# Nanobody swaps against the Pan1 EH domain

The target is the EH domain of actin cytoskeleton-regulatory complex protein Pan1 from Aspergillus clavatus.

Target sequence: DQAKFEQLFKSAVGDSQTIDGGKAKELLLRSRLPGSELSKIWILSDTTKSGQLFFPEFALAMYLCNLRITGRELPPSLPEKIKNEVSSM

Starting nanobody (VHH), numbered sequentially along the chain: QVQLQESGGGLVQPGGSLRLSCAASGRTDNVLADSWFRQAPGKEREFVATASWFLRVTFYADSVQGRFTVSRDNAKNTVYLQMNSLKPEDTAVYYCAIFILTPDLGIEVYWGQGTQVTVSS

The two are predicted to dock like this:
């Protein structure tokens, strides 16, 4: 399943291999979460502090959106279990 | 478009088991996550479980941890909630939801109609 998601990601971003901050904001707004929530998701997802999302950070952003949409609170920092899953990507 | 059909609810005695199904029809490629919620009469809808297939992690509400398990049958496009050691406080309408990643990297969320679970002597 991760391989299919990675292929979809690469197809969508093309040669850039990343989602820049402007595109990321556009995608996150589709979740219909409040802007304050999206800011928190962005901060947690941009683990490289590069201002853009590679595939692992995109996966994390989607997970955090899912977490909020399902009514769970965002963690103040990423749990080690989540860091490990992202790093294995 | 995606349509969800929940099934498997019913009346069961305390300590019993049920398995809920959430069958998806339509285009269900790239399912990011499957979630289960429940709503008891007079209460707000509460989270039960989420399986994030994207990150291969599953989370459960504290009240069901160790008793409920989420699984998926990809061939049938169906996700399950196995509920064991049921208690009267598990009585509720159970809803499934699926999160789908679109080709343009958006998220689409689809909700089921719910299935009643009643745990009573």
């Amino acid at each position: 399943d991760q391989a299919k998601f990675e292929q979809l990601f690469k197809s969508a971003v093309g040669d850039s291999q990343t989602i820049d901050g402007g595109k990321a904001k556009e995608l996150l707004l589709r979740s219909r979460l409040p802007g304050s929530e999206l800011s928190k998701i962005w901060i947690l997802s941009d683990t490289t502090k590069s201002g853009q999302l590679f595939f692992p950070e995109f996966a994390l952003a989607m997970y955090l959106c899912n977490l909020r949409i399902t009514g769970r609170e965002l963690p103040p920092s990423l749990p080690e279990k989540i860091k490990n899953e992202v790093s294995s990507m | 478009q995606v349509q969800l059909q929940e099934s498997g609810g019913g009346l069961v005695q305390p300590g019993g088991s049920l398995r809920l199904s959430c069958a998806a029809s339509g285009r269900t490629d790239n399912v990011l996550a499957d979630s289960w919620f429940r709503q008891a009469p007079g209460k707000e809808r509460e989270f039960v479980a989420t399986a994030s297939w994207f990150l291969r992690v599953t989370f459960y509400a504290d009240s069901v941890q160790g008793r409920f398990t989420v699984s998926r049958d990809n061939a049938k496009n169906t996700v399950y909630l196995q509920m064991n050691s049921l208690k009267p406080e598990d009585t509720a309408v159970y809803y499934c939801a699926i999160f789908i990643l679109t080709p343009d990297l958006g998220i689409e969320v689809y909700w089921g109609q719910g299935t009643q679970v009643t745990v009573s002597s």

Every structure and binding effect described here is a computational prediction, not a measurement.

## F to Y at position 54 and L to F at position 101

In the binder's CDR2, F54 lies against target F5, F55, F58, A59 and M62, and its backbone hydrogen-bonds to target Q2. L101 in CDR3 touches target F5, L8 and F58. With both swaps, the binder may well bind less avidly than the starting design, which stays as the parent. The mutant has no reliable modelled pose. A hydroxyl or an added ring could crowd this hydrophobic patch, but neither swap can be singled out.

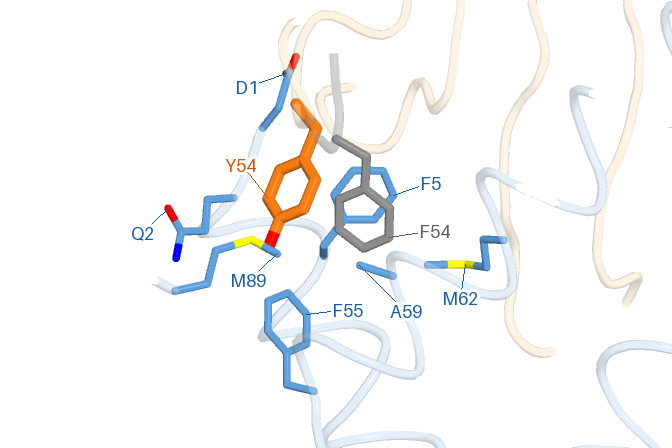
F to Y at position 54 beside target Q2, F5, F55, A59 and M62, with the old side chain gray, the new one orange and target residues blue. Throughout, dashed lines are the polar contacts of just the one model drawn; only those that persist from model to model count as bonds in the text.

## V to L at position 57

V57 in CDR2 touches target I82. Compared with the parent, leucine here produces tighter predicted binding, and the mutant becomes the parent. L57 keeps I82 and also reaches target K81 and E85, although binder F99 slips off target I69. The longer side chain probably covers the nonpolar stems of those charged residues.

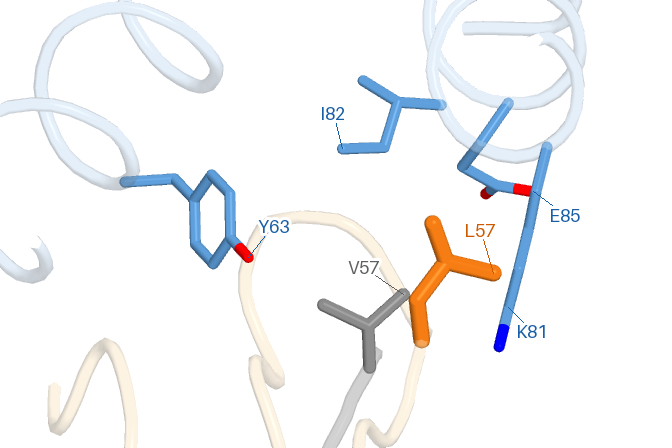
V to L at position 57, with target Y63, K81, I82 and E85.

## T to Y at position 58

T58 in CDR2 hydrogen-bonds to target K81 through its backbone. Versus the parent, the tyrosine mutant is predicted to bind about equally well, and it is not kept. Y58 makes the same bond and adds no contact, which suggests that the side chain matters little here.

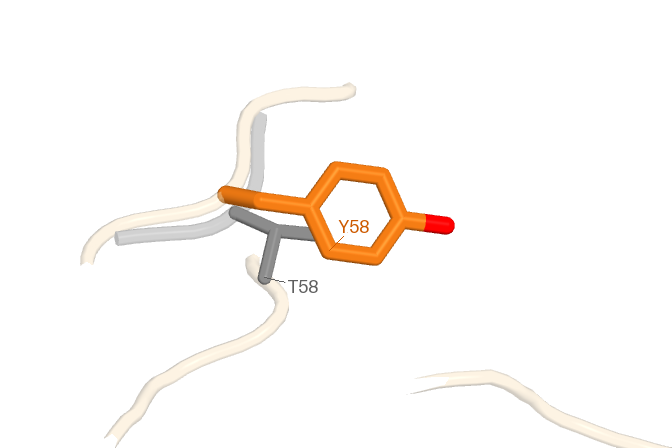
T to Y at position 58, with no target residue near enough to be drawn.

## L to F at position 32 and A to S at position 33

In CDR1, L32 rests on target F5, while A33 only grazes target N66. The prediction is that the pair strengthens binding greatly, and both swaps pass into the parent.

F32 touches target M62 as well as F5, and S33 hydrogen-bonds to target N66. Elsewhere, binder F99 regains target I69 and binder R56 leaves target E85. A broader ring plausibly covers more hydrophobic surface while the small hydroxyl satisfies an amide, but their separate shares are unknown.

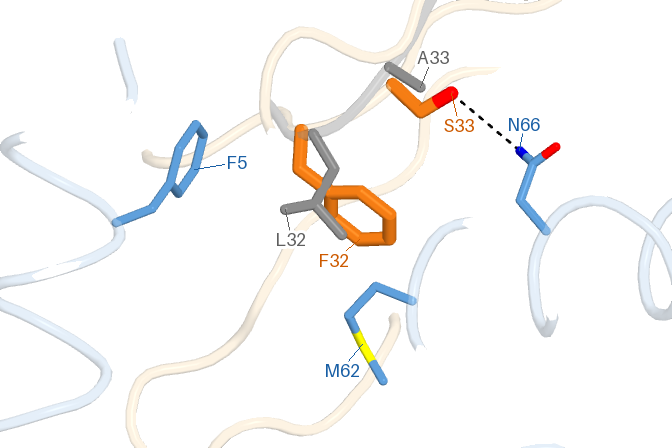
L to F at position 32 and A to S at position 33, with target F5, M62 and N66.

## G to S at position 106

G106 in CDR3 makes only glancing contact with target R30. Following the swap to serine, the binder is expected to bind about as tightly as the parent, so glycine stays. S106 hydrogen-bonds to R30, and binder V109 meets target I69. The new bond may do little more than replace one to water.

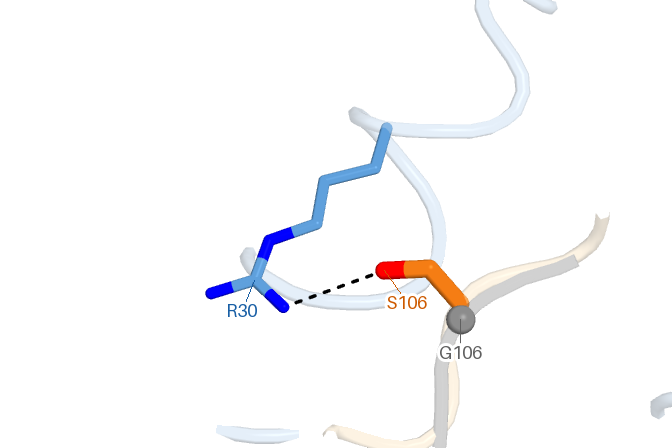
G to S at position 106, with target R30.

## F to L at position 99

F99 in CDR3 lies across target N66, I69 and T70. For the leucine mutant, we'd expect binding to be far weaker than the parent's, and the swap is dropped. No dependable pose emerges. Leucine is still hydrophobic, so the size and flat face of the phenyl ring probably matter.

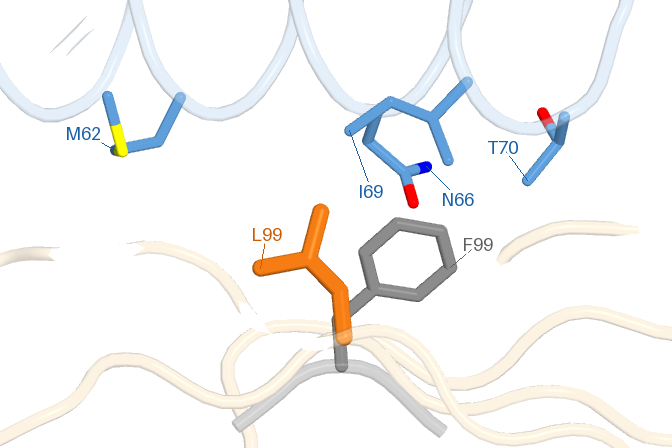
F to L at position 99, with target M62, N66, I69 and T70.

## L to G at position 105

L105 in CDR3 sits among target L8, F9, A12, L27 and F58. With glycine here, the binder may well bind far less avidly, and the parent stands. The complex cannot be modelled with confidence. Removing the side chain presumably empties a hydrophobic pocket and may also make the loop floppier.

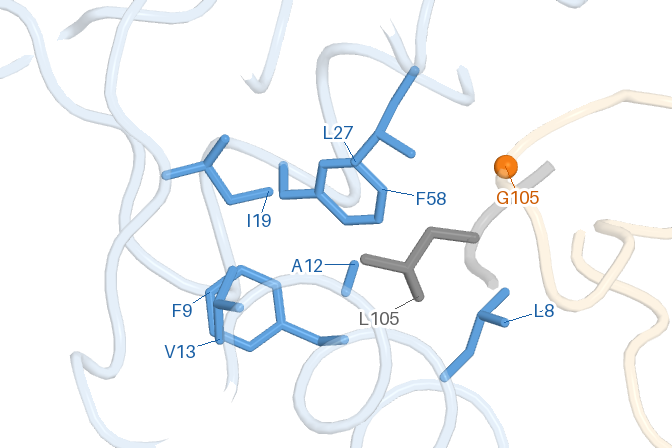
L to G at position 105, with target L8, F9, A12, V13, I19, L27 and F58.

## L to F at position 105

Phenylalanine replaces the same leucine, in the pocket lined by target L8, F9, A12, L27 and F58. Compared with the parent, this produces looser predicted binding, so leucine remains. F105 loses target F9 but retains the other contacts. A rigid ring probably seats less well than a compact, branched side chain.

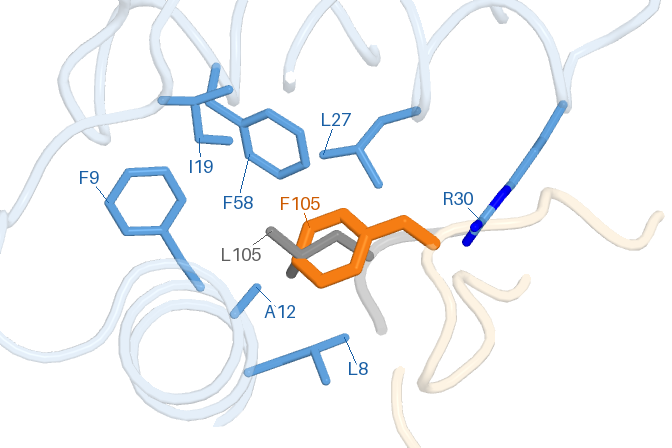
L to F at position 105, with target L8, F9, A12, I19, L27, R30 and F58.

## F to H at position 99

The parent's F99 spans target N66, I69 and T70. Versus the parent, the histidine mutant is predicted to bind much worse, and it is set aside. H99 touches and hydrogen-bonds to N66 but gives up I69 and T70, while binder N30 gains target F5. Taken with the leucine mutant, this suggests that the site needs a ring that is both broad and nonpolar.

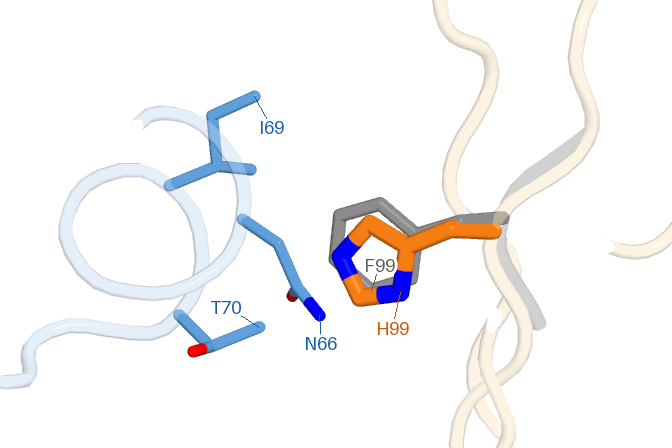
F to H at position 99, with target N66, I69 and T70.

## D to N at position 104

D104 in CDR3 forms a salt bridge and a backbone hydrogen bond with target R30. The prediction is that asparagine leaves binding about unchanged, and the parent keeps aspartate. N104 loses the salt bridge but holds the backbone bond and leans on R30, while binder V109 picks up target I69. The charge seems dispensable, perhaps because water screens it.

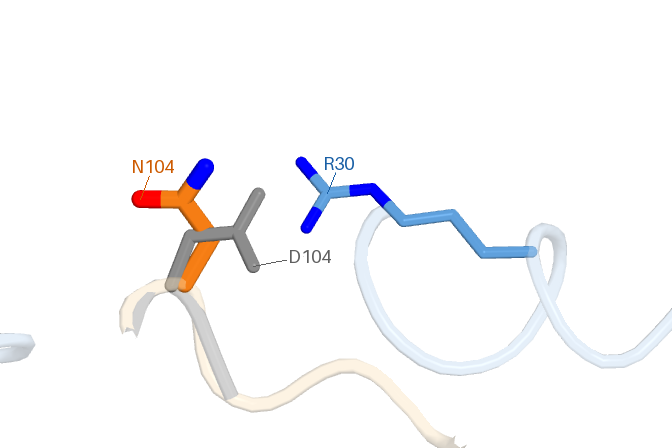
D to N at position 104, with target R30.

## L to W at position 55

L55 in CDR2 contacts target A59 and Y63. Following the swap to tryptophan, the binder is expected to bind less tightly than the parent, and the mutant is discarded.

W55 keeps those contacts and extends to target I82, E85 and M89. However, binder F54 shifts from target F58 and M62 toward Q2 and M89, and binder R56 loses target Q2. The bulky indole seems to win its new contacts by displacing its neighbours.

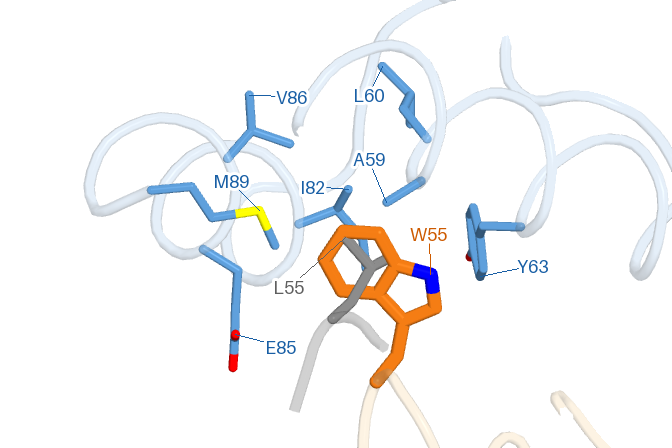
L to W at position 55, with target A59, L60, Y63, I82, E85, V86 and M89.

## T to Y at position 102 and L to F at position 105

In CDR3, T102 just brushes target L8, and L105 fills the pocket of target L8, F9, A12, L27 and F58. For this double mutant, we'd expect weaker binding than the parent's, so neither swap is kept. Y102 still hardly reaches L8, F105 again misses F9, and binder L101 loses target F58. Phenylalanine at 105 is also unfavorable alone, so it could account for the result, and tyrosine offers no evident rescue.

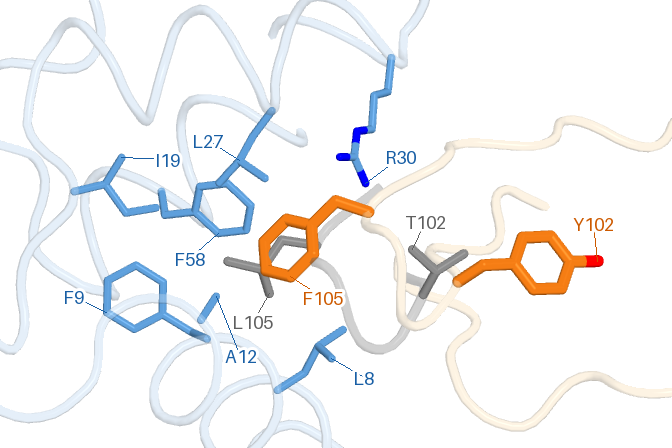
T to Y at position 102 and L to F at position 105, with target L8, F9, A12, I19, L27, R30 and F58.

## L to Y at position 57

L57 in CDR2 covers target K81, I82 and E85. With tyrosine here, the binder may well bind much less avidly, and the parent is unchanged. Y57 trades E85 for target Y63. Around it, binder L55 moves from target A59 to I82 and E85, and binder F59 from target I82 to R72. The site appears to have room for more than valine, but not for this ring without rearranging CDR2.

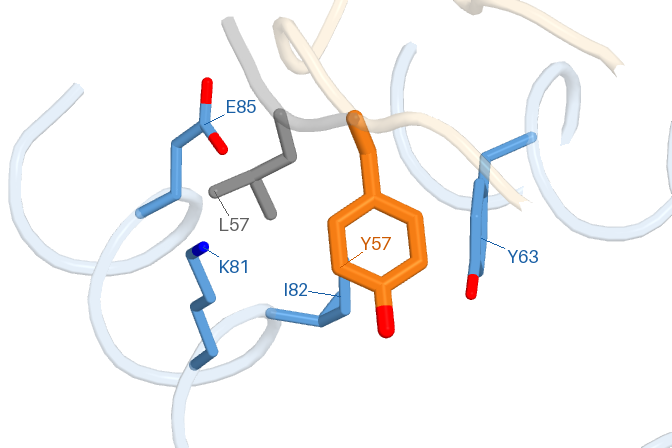
L to Y at position 57, with target Y63, K81, I82 and E85.

## L to M at position 105

Methionine takes the place of the leucine among target L8, F9, A12, L27 and F58. Compared with the parent, the swap produces looser predicted binding and is not carried forward. M105 touches the same residues, so the contacts do not explain the loss. Together with the glycine and phenylalanine mutants, it hints that the pocket prefers leucine's particular shape.

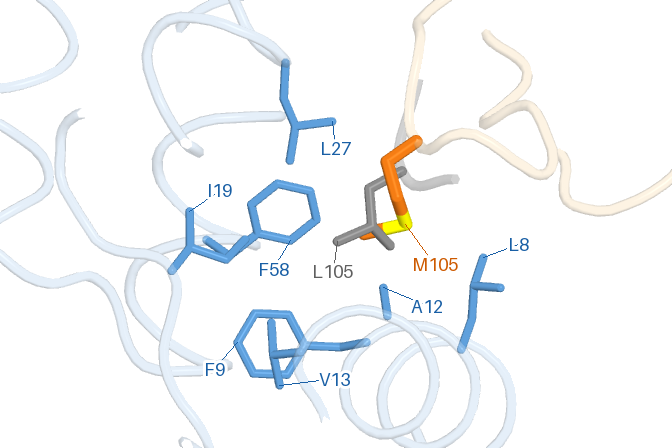
L to M at position 105, with target L8, F9, A12, V13, I19, L27 and F58.

## F to R at position 59

F59 in CDR2 rests against target Y63, K81 and I82. Versus the parent, the arginine mutant is predicted to bind worse, so phenylalanine stays. R59 abandons that patch, hydrogen-bonds to target T70 and ends up near the positive charge of target R72. Binder S33 also loses its bond to target N66, and binder F54 leaves target F55 and F58. Lost packing and charge repulsion probably both contribute.

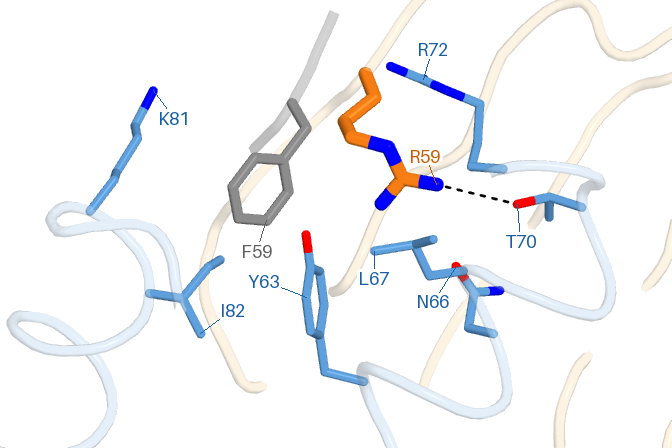
F to R at position 59, with target Y63, N66, L67, T70, R72, K81 and I82.

## F to L at position 54

F54 in CDR2 touches target F5, F55, F58, A59 and M62, with a backbone hydrogen bond to target Q2. The prediction is that leucine strengthens binding, and this mutant becomes the parent. L54 gives up only F58, while binder N30 gains target F5 and binder L55 gains target L60. The smaller side chain may let the surrounding loops settle closer to the target.

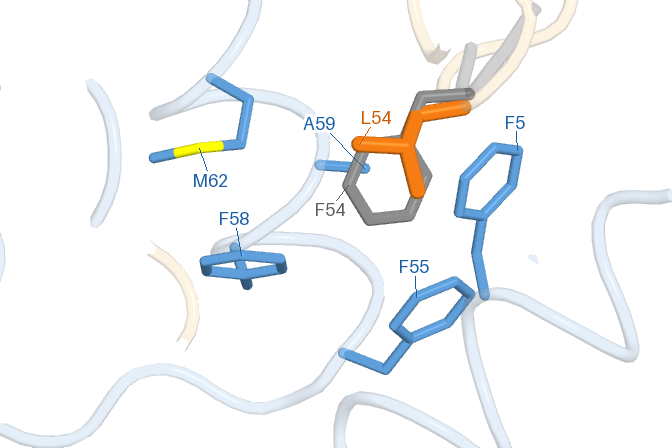
F to L at position 54, with target F5, F55, F58, A59 and M62.

## L to I at position 55 and F to W at position 99

Binder L55 now touches target A59, L60 and Y63, and binder F99 touches target N66, I69 and T70. Following both swaps, the binder is expected to bind far less tightly than the parent, and both are dropped.

I55 loses A59 and W99 loses N66. The hydrogen bonds from binder S35 to target N66 and from binder T58 to target K81 also disappear. Isoleucine's branching near the backbone or tryptophan's bulk could shift the fit, but neither swap is tested alone.

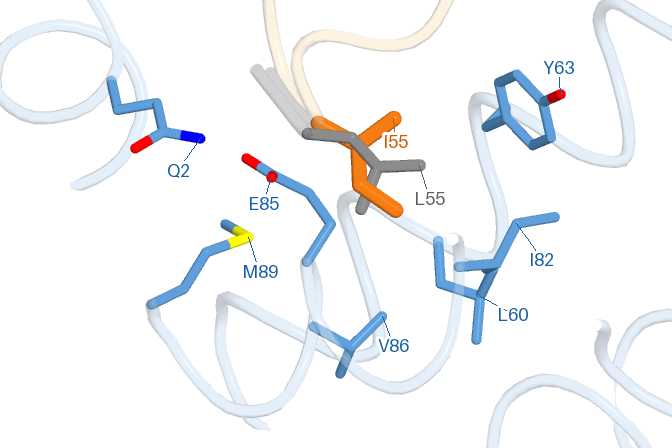
L to I at position 55, with target Q2, L60, Y63, I82, E85, V86 and M89.

## N to E at position 30 and L to Y at position 55

N30 in CDR1 touches target F5, and L55 in CDR2 touches target A59, L60 and Y63. For this mutant, we'd expect binding to be weaker than the parent's, so the parent stays.

E30 adds a salt bridge to target K4. Y55 hydrogen-bonds to the backbone of target L60 and reaches target I82 and E85, but leaves A59. Binder L54 loses target F55, and binder L57 loses target E85. This resembles the displacement seen with tryptophan at 55, though the two swaps cannot be separated.

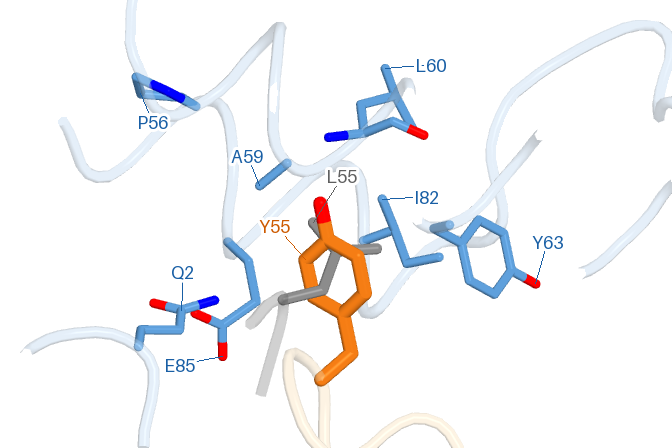
L to Y at position 55, with target Q2, P56, A59, L60, Y63, I82 and E85.

## The resulting design

The best design overall carries L to F at position 32, A to S at position 33, F to L at position 54 and V to L at position 57. Its interface is modelled with confidence, and it is predicted to bind far better than the starting nanobody.

Final sequence: QVQLQESGGGLVQPGGSLRLSCAASGRTDNVFSDSWFRQAPGKEREFVATASWLLRLTFYADSVQGRFTVSRDNAKNTVYLQMNSLKPEDTAVYYCAIFILTPDLGIEVYWGQGTQVTVSS

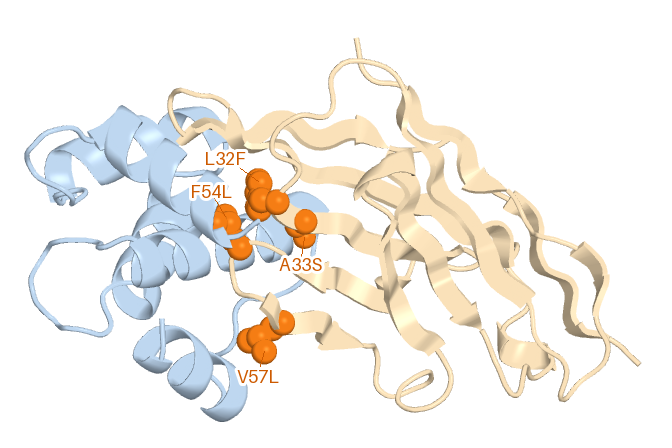
The whole final complex, with the target pale blue, the binder pale orange and side chains that differ from the start as orange spheres.

## What this target wants from a binder

The predictions favor well-fitted hydrophobic side chains. In CDR3, they favor phenylalanine at binder position 99, over target N66, I69 and T70, and leucine at 105, in the pocket of target F9, A12, L27 and F58. Every replacement tried at either position lowers predicted binding.

In CDR2, they favor leucine at 54 against target F5, F55, A59 and M62, at 55 against target A59, L60 and Y63, and at 57 against target K81, I82 and E85. Phenylalanine suits 59, beside target Y63 and I82. In CDR1, they favor F32 and S33 as a pair, placing a ring on target F5 and M62 and a hydroxyl at target N66.

The swaps tried at binder positions 58, 104 and 106 make little predicted difference. The predictions argue against large rings at 55 and 57, an emptied or reshaped side chain at 105, and positive charge at 59 near target R72. They also disfavor gaining a hydrogen bond at the cost of hydrophobic packing.